# Mutating a minibinder against a Streptomyces NTF2 family protein

The binder covers a largely hydrophobic surface of a Streptomyces nuclear transport factor 2 family protein, where helices meet strands and loops carry polar and charged groups. All structures and effects described here are predictions, with no binding measurements behind them.

Target: MTTDHEDKTAIADVLTRYSTAIDRRDWSLYRTCFTDDIQADFPTGAWKNLEDLASFMEEWHANLGLTVHHVNNIVITVDGDTATSRCYGNANIQTSREHPERVLNLHGFYDDTLVRTPDGWKISQRTAKVVSAVLEKSSELSLVSRP

Starting binder: MASKKKIPKNPPEYLNALLDIIEDIKKDGEVSEDDKKEIKEIFSEFGDDFDPSASSSEAVIRLIRRLALKLAVYLFQ

Structure prediction before any mutation:
């Protein structure tokens, strides 16, 4: 039997593991964050299962440069074996390995429903909303790491 | 016939192609015939029959940037 604090810690770990998995291109780890029947409403459209979503994510990230994803401002409400959360997402993305100066800054938020499973907490529903998308170019005083 | 919005197979590739075209236009001061063809092809992938021949180079850049930002938004998942 877990406490509310233990559950919130585990759920926050799922939310941050999502970011770690993407930045490492660890799609096996990425899959651990979601139920197989994840219902996602993303800017790309509706996703109805994990394998389609994960395969799409892998394809899209294959040729990107370095990425850094952050999850913060996490609010979690636990109700037994289900939970809801809101968090902010921020990503810095080099859109091209050949042009690392092309850095995309994304800000938005996620609204999640999570469920307790035998393998831990998992996201079963996610809505992603973009607040801003800004493409940066290096200035004379900038540093970009090569992928 | 698509039942959902047209999403290209490799949106980051299209995003970078659009950025390359913007750089070409800024360098050359005009939209080349090769760029016009590529712009039409990319825009058609998203259901837009844009013809860059009828627009100033500044207007073409603005429209390309709008599509590029739309593609960039797709990376927020």
């Amino acid at each position: 039997m877990t406490t509310d604090h233990e559950d919130k810690t585990a759920i926050a770990d799922v939310l941050t593991r999502y970011s770690t998995a993407i930045d490492r291109r660890d799609w096996s780890l990425y899959r651990t964050c979601f139920t197989d029947d994840i219902q996602a409403d993303f800017p790309t459209g509706a996703w109805k299962n994990l394998e389609d979503l994960a395969s799409f994510m892998e394809e899209w990230h294959a040729n990107l440069g370095l990425t850094v994803h952050h999850v913060n401002n996490i609010v979690i409400t636990v109700d037994g074996d289900t939970a809801t959360s809101r968090c902010y997402g921020n990503a810095n993305i080099q859109t091209s390995r050949e042009h690392p100066e092309r850095v995309l800054n994304l800000h938005g938020f996620y609204d999640d429903t999570l469920v307790r499973t035998p393998d831990g907490w998992k996201i079963s529903q996610r809505t992603a909303k973009v607040v801003s998308a800004v493409l940066e170019k290096s200035s004379e005083l900038s540093l970009v790491s090569r992928p | 016939m698509a039942s959902k919005k047209k999403i290209p197979k490799n949106p980051p590739e299209y995003l970078n192609a659009l950025l390359d075209i913007i750089e070409d236009i800024k360098k050359d001061g005009e939209v080349s015939e090769d760029d016009k063809k590529e712009i039409k092809e990319i825009f058609s992938e998203f259901g837009d029959d844009f013809d860059p021949s009828a627009s100033s180079s500044e207007a073409v850049i603005r429209l390309i940037r709008r599509l590029a930002l739309k593609l960039a938004v797709y990376l927020f998942q």

The 77-residue binder lays its first helix along target Trp60, Thr95 and Arg102, while its third helix and short tail reach the strands. The starting design is the first lead.

## Leu19Trp/Ala72Asp

Leu19Trp/Ala72Asp scores far below the starting design. Binder Leu19 rests against target Arg102 and Leu135, and binder Ala72 against target Leu104. The variant cannot be placed reliably, so crowding by tryptophan and burial of a charge both remain possible causes.

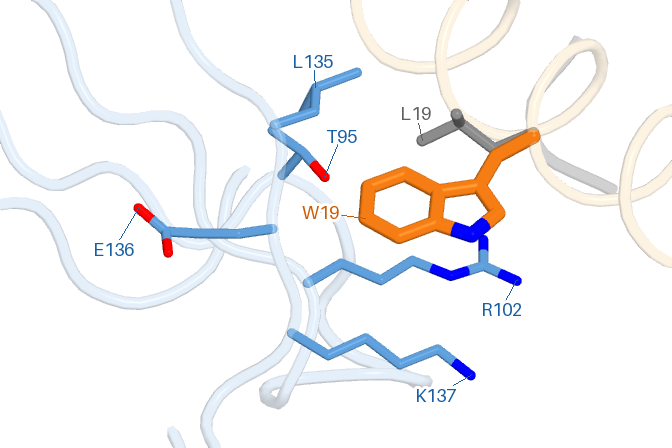
Leu19Trp near target Arg102 and Leu135, with the old side chain gray, the new one orange and target residues blue. Only one of the repeated predictions is pictured each time, with dashes for its possible hydrogen bonds; some don't hold up in repeat predictions, and the text doesn't count them.

## Phe76Ser

Phe76Ser is predicted to weaken binding greatly. The ring, in the binder's tail, lies across target strand residues including Gly89, Leu106, Gly108, Tyr110 and Val130. With serine, no dependable complex emerges, suggesting that the ring anchors the binder in room left by the glycines.

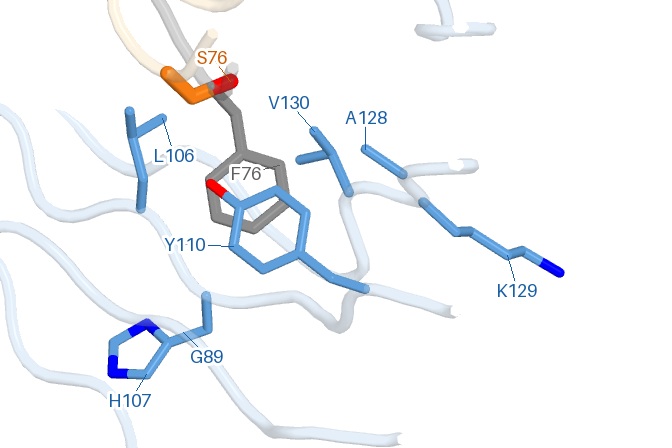
Phe76Ser with target Gly89, Leu106, Tyr110 and Val130.

## Asp20Gln

By the model, Asp20Gln is less likely to bind. A salt bridge from the first helix to target Arg102 becomes a neutral hydrogen bond, probably a poorer match for the arginine's charge.

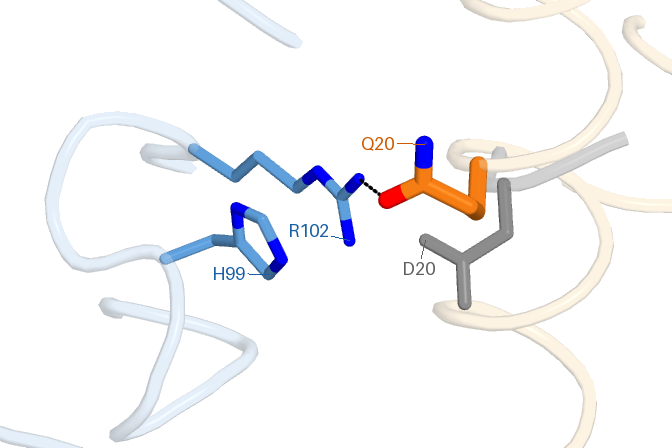
Asp20Gln with target His99 and Arg102.

## Pro12Lys

Pro12Lys is inferior by the score. Early in the first helix, proline packs against target Trp60 and Leu64. Lysine trades this for a hydrogen bond to the Trp60 backbone, and binder Glu23 loses its salt bridge to target Lys137. Either loss could matter.

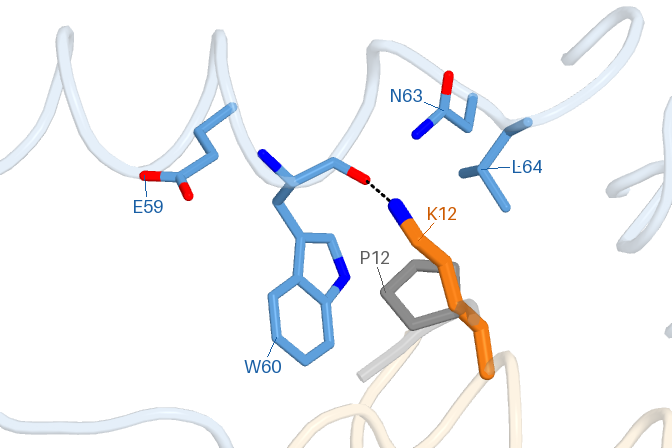
Pro12Lys with target Glu59, Trp60 and Leu64.

## Leu75Phe

Leu75Phe is predicted to strengthen binding and becomes the current lead. At the end of the third helix, leucine touches target Trp60 and Leu104. Phenylalanine keeps both and reaches Leu64, Ile93, Thr95 and Leu106, apparently filling spare hydrophobic space.

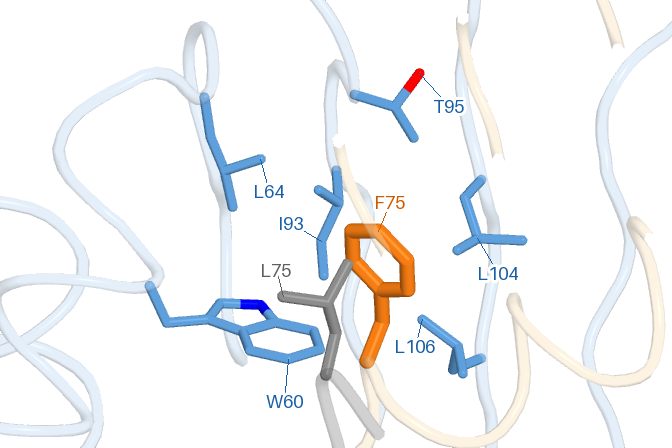
Leu75Phe among target Trp60, Leu64, Ile93, Leu104 and Leu106.

## Asn16Lys/Leu19Asp

Asn16Lys/Leu19Asp scores far below the current lead. Binder Asn16 hydrogen-bonds to target Thr95 and Arg102; lysine loses those bonds and brings positive charge beside the arginine. Asp19 gains a salt bridge to target Lys137 but stops packing against Arg102. The binder also shifts, and the mutations' effects cannot be separated.

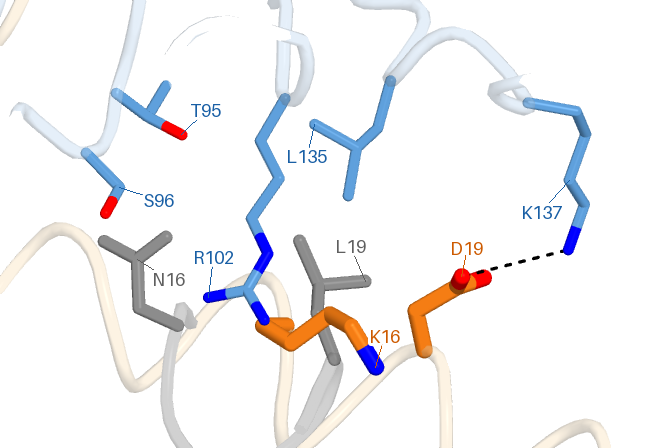
Asn16Lys/Leu19Asp with target Thr95, Arg102, Leu135 and Lys137.

## Leu15Phe/Phe75Ser

Predicted binding weakens with Leu15Phe/Phe75Ser. In the first helix, Phe15 keeps leucine's contact with target Thr95 and adds Leu135. Ser75 hydrogen-bonds to target Trp60 but lets go of Ile93 and Leu104, among others. The emptied space is a plausible cause, though Phe15 may contribute.

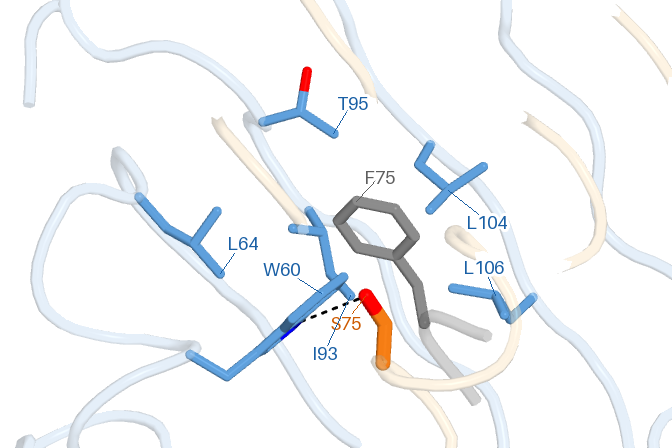
Phe75Ser with target Trp60, Ile93, Leu104 and Leu106.

## Leu69Gln

Leu69Gln is superior by the score and joins Phe75 in the current lead. This third-helix leucine only grazes target Ala133, whereas glutamine hydrogen-bonds to the backbone of Leu135. Binder Arg65 now bonds to that backbone too. The strand seems to offer backbone groups that a hydrocarbon side chain cannot satisfy.

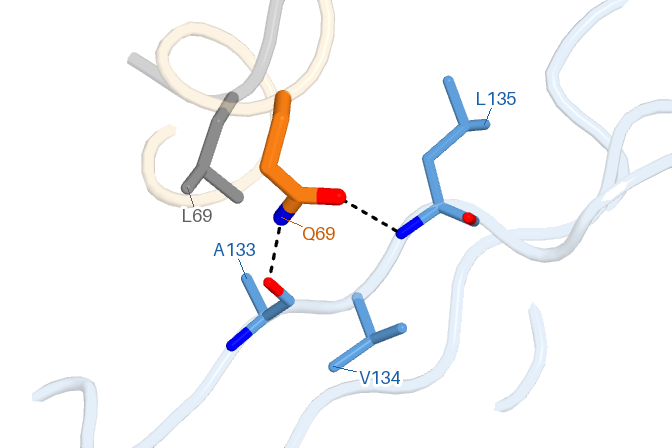
Leu69Gln beside target Ala133, Val134 and Leu135.

## Asn16Leu/Arg65Val

The model makes Asn16Leu/Arg65Val much less likely to bind. Leu16 packs against target Thr95 and Ser96 but cannot replace asparagine's hydrogen bonds. Val65 has no lasting contact, and the bonds from both Arg65 and binder Gln69 to target Leu135 disappear. Either polar site could account for the drop.

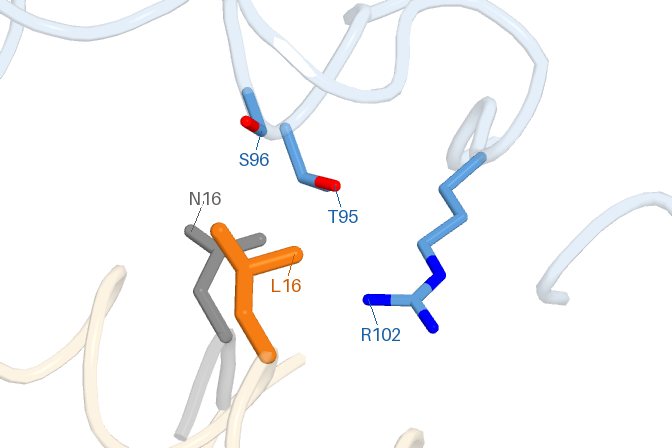
Asn16Leu with target Thr95, Ser96 and Arg102.

## Pro12Gln

Pro12Gln scores about level with the current lead and is not kept. Glutamine preserves proline's packing on target Trp60, adds a bond to its backbone and touches Leu64. Meanwhile, binder Arg65 loses its bond to target Leu135, so the changes may cancel.

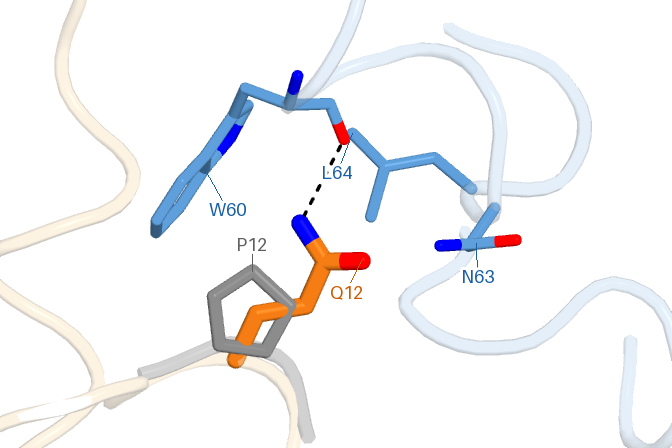
Pro12Gln with target Trp60, Asn63 and Leu64.

## Pro12Lys/Gln77His

Pro12Lys/Gln77His scores above the current lead, and both mutations are carried forward. Lys12 now packs against target Trp60 and Leu64 while bonding to the Glu59 and Trp60 backbones. At the binder's terminus, histidine keeps glutamine's hydrogen bonds and its packing on target Phe42, Thr44, Met57 and Trp60, and adds Phe56.

Since lysine alone scored lower earlier, it is tempting to credit histidine. However, the background has changed and lysine makes different contacts here, so neither mutation is isolated.

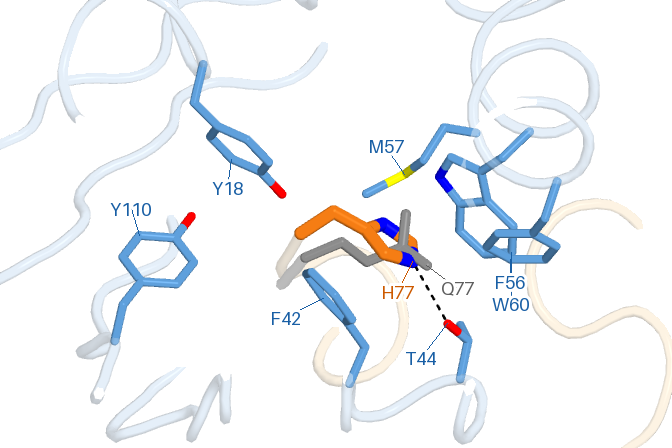
Gln77His among target Phe42, Thr44, Phe56, Met57 and Trp60.

## Glu23Ser

Glu23Ser leaves predicted binding essentially unchanged, and the current lead stands. This first-helix glutamate pairs with target Arg102 but also lies near the negative Glu101. Serine only brushes the arginine, perhaps removing attraction and repulsion in similar measure.

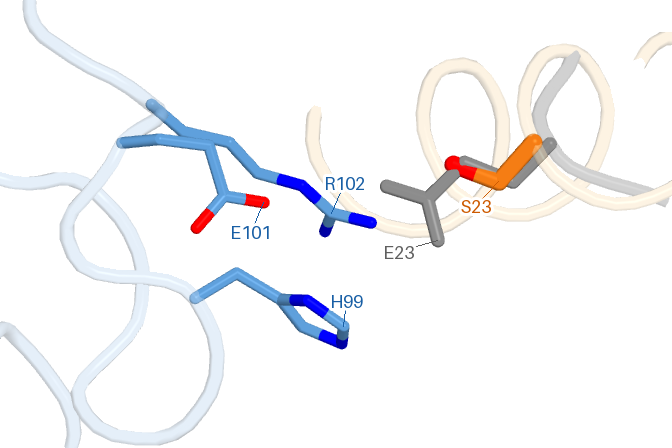
Glu23Ser with target His99, Glu101 and Arg102.

## Arg65Leu/Phe75Leu

Arg65Leu/Phe75Leu is far inferior by the score. Leu65 gives up arginine's hold on target Leu135, and binder Gln69 loses a bond to the target Ala133 backbone. Leu75 retreats to target Trp60 and Leu104. The earlier comparison at position 75 makes that retreat a likely cost, and losing arginine may add to it.

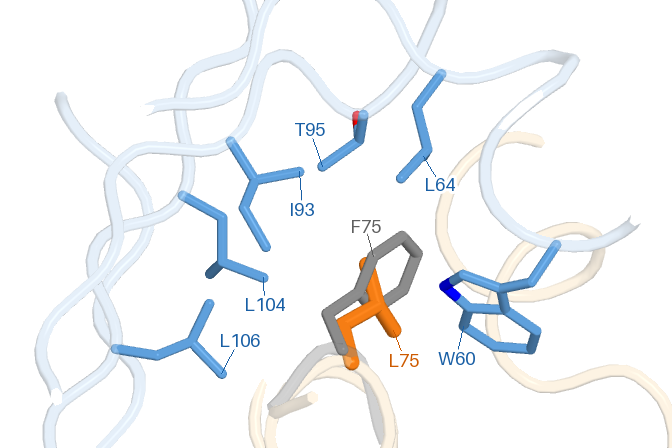
Phe75Leu with target Trp60, Ile93, Leu104 and Leu106.

## Asn16Asp/His77Glu

Asn16Asp/His77Glu is predicted to weaken binding sharply. Despite its complementary charge, Asp16 makes only glancing contact with target Arg102 and loses asparagine's hydrogen bonds. Glu77 bonds to target His61 and His69 but abandons Phe42, Thr44, Phe56 and Trp60. A carboxylate may be ill suited to this aromatic site, although either mutation could dominate.

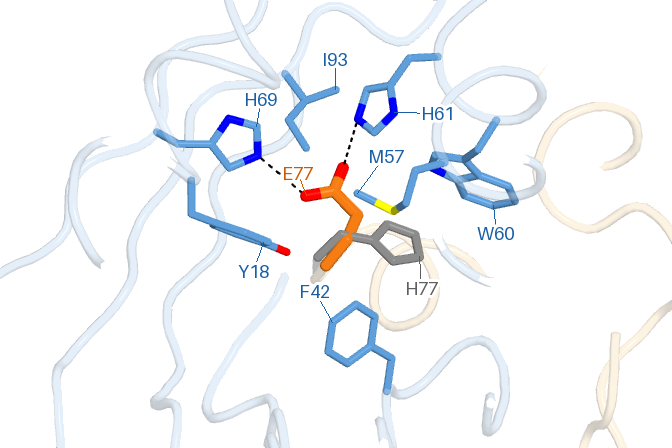
His77Glu with target Phe42, Trp60, His61 and His69.

## Ile61Val

Ile61Val is about as likely to bind as the current lead, by the model, and is not adopted. Neither side chain at this third-helix position makes sustained contact with the target, consistent with the loss of a methyl group mattering little.

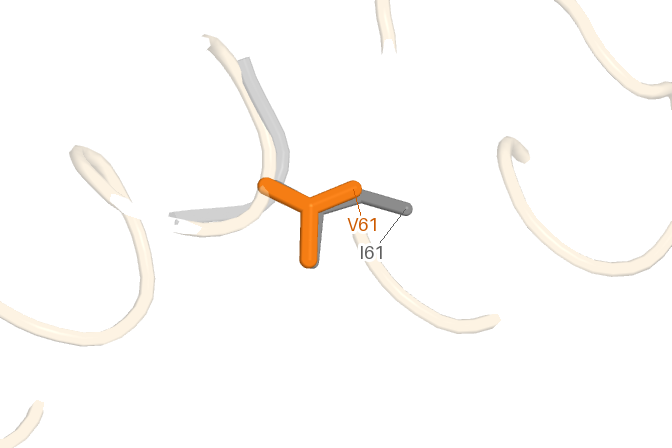
Ile61Val, with no target residue near enough to draw.

## Leu19Ala/Tyr74Gly

Leu19Ala/Tyr74Gly scores far below the current lead. Ala19 still touches target Arg102 but no longer reaches Leu135. Gly74 all but loses tyrosine's packing against target Pro43 and Thr44, and may also loosen the third helix. Both mutations remove packing surface, and their shares are unknown.

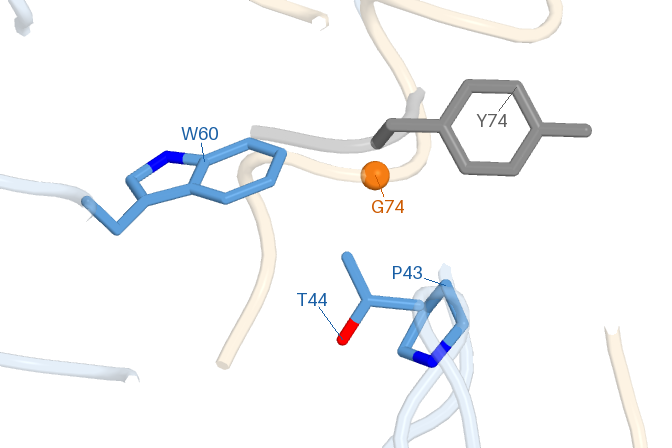
Tyr74Gly with target Pro43, Thr44 and Trp60.

## The resulting design

The best design overall carries Pro12Lys/Leu69Gln/Leu75Phe/Gln77His. It scores far above the start, and its interface is predicted with confidence.

Final binder: MASKKKIPKNPKEYLNALLDIIEDIKKDGEVSEDDKKEIKEIFSEFGDDFDPSASSSEAVIRLIRRLAQKLAVYFFH

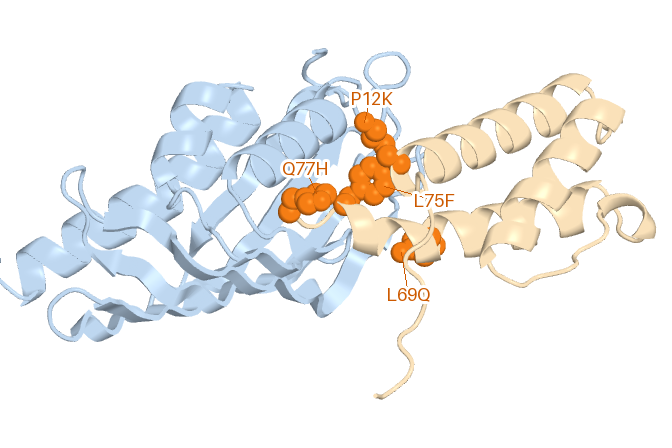
The final complex, with the target pale blue, the binder pale orange and the mutated side chains as orange spheres.

## What this target wants

The predictions favor aromatic rings at the binder's far end: Phe76 across the target's strands and Phe75 between target Trp60 and Leu104. Paired mutations give less direct support for binder Tyr74 against the Pro43 loop and His77 near target Phe56.

Around this core, they favor well-placed polar groups. Binder Gln69 bonds to the target backbone near Leu135, and binder Asp20 pairs with target Arg102. Binder Arg65, Asn16 and Leu19 also look worth keeping, since every variant replacing them scores far lower, though always with a second mutation. Position 12 depends on context, while positions 23 and 61 tolerate the substitutions tried.

The predictions argue against shrinking the aromatic side chains or neutralizing Asp20 and, more tentatively, against charges at positions 16, 19 and 72 or an acidic side chain at 77. A new hydrogen bond or salt bridge is no assurance of better predicted binding when packing is lost along the way.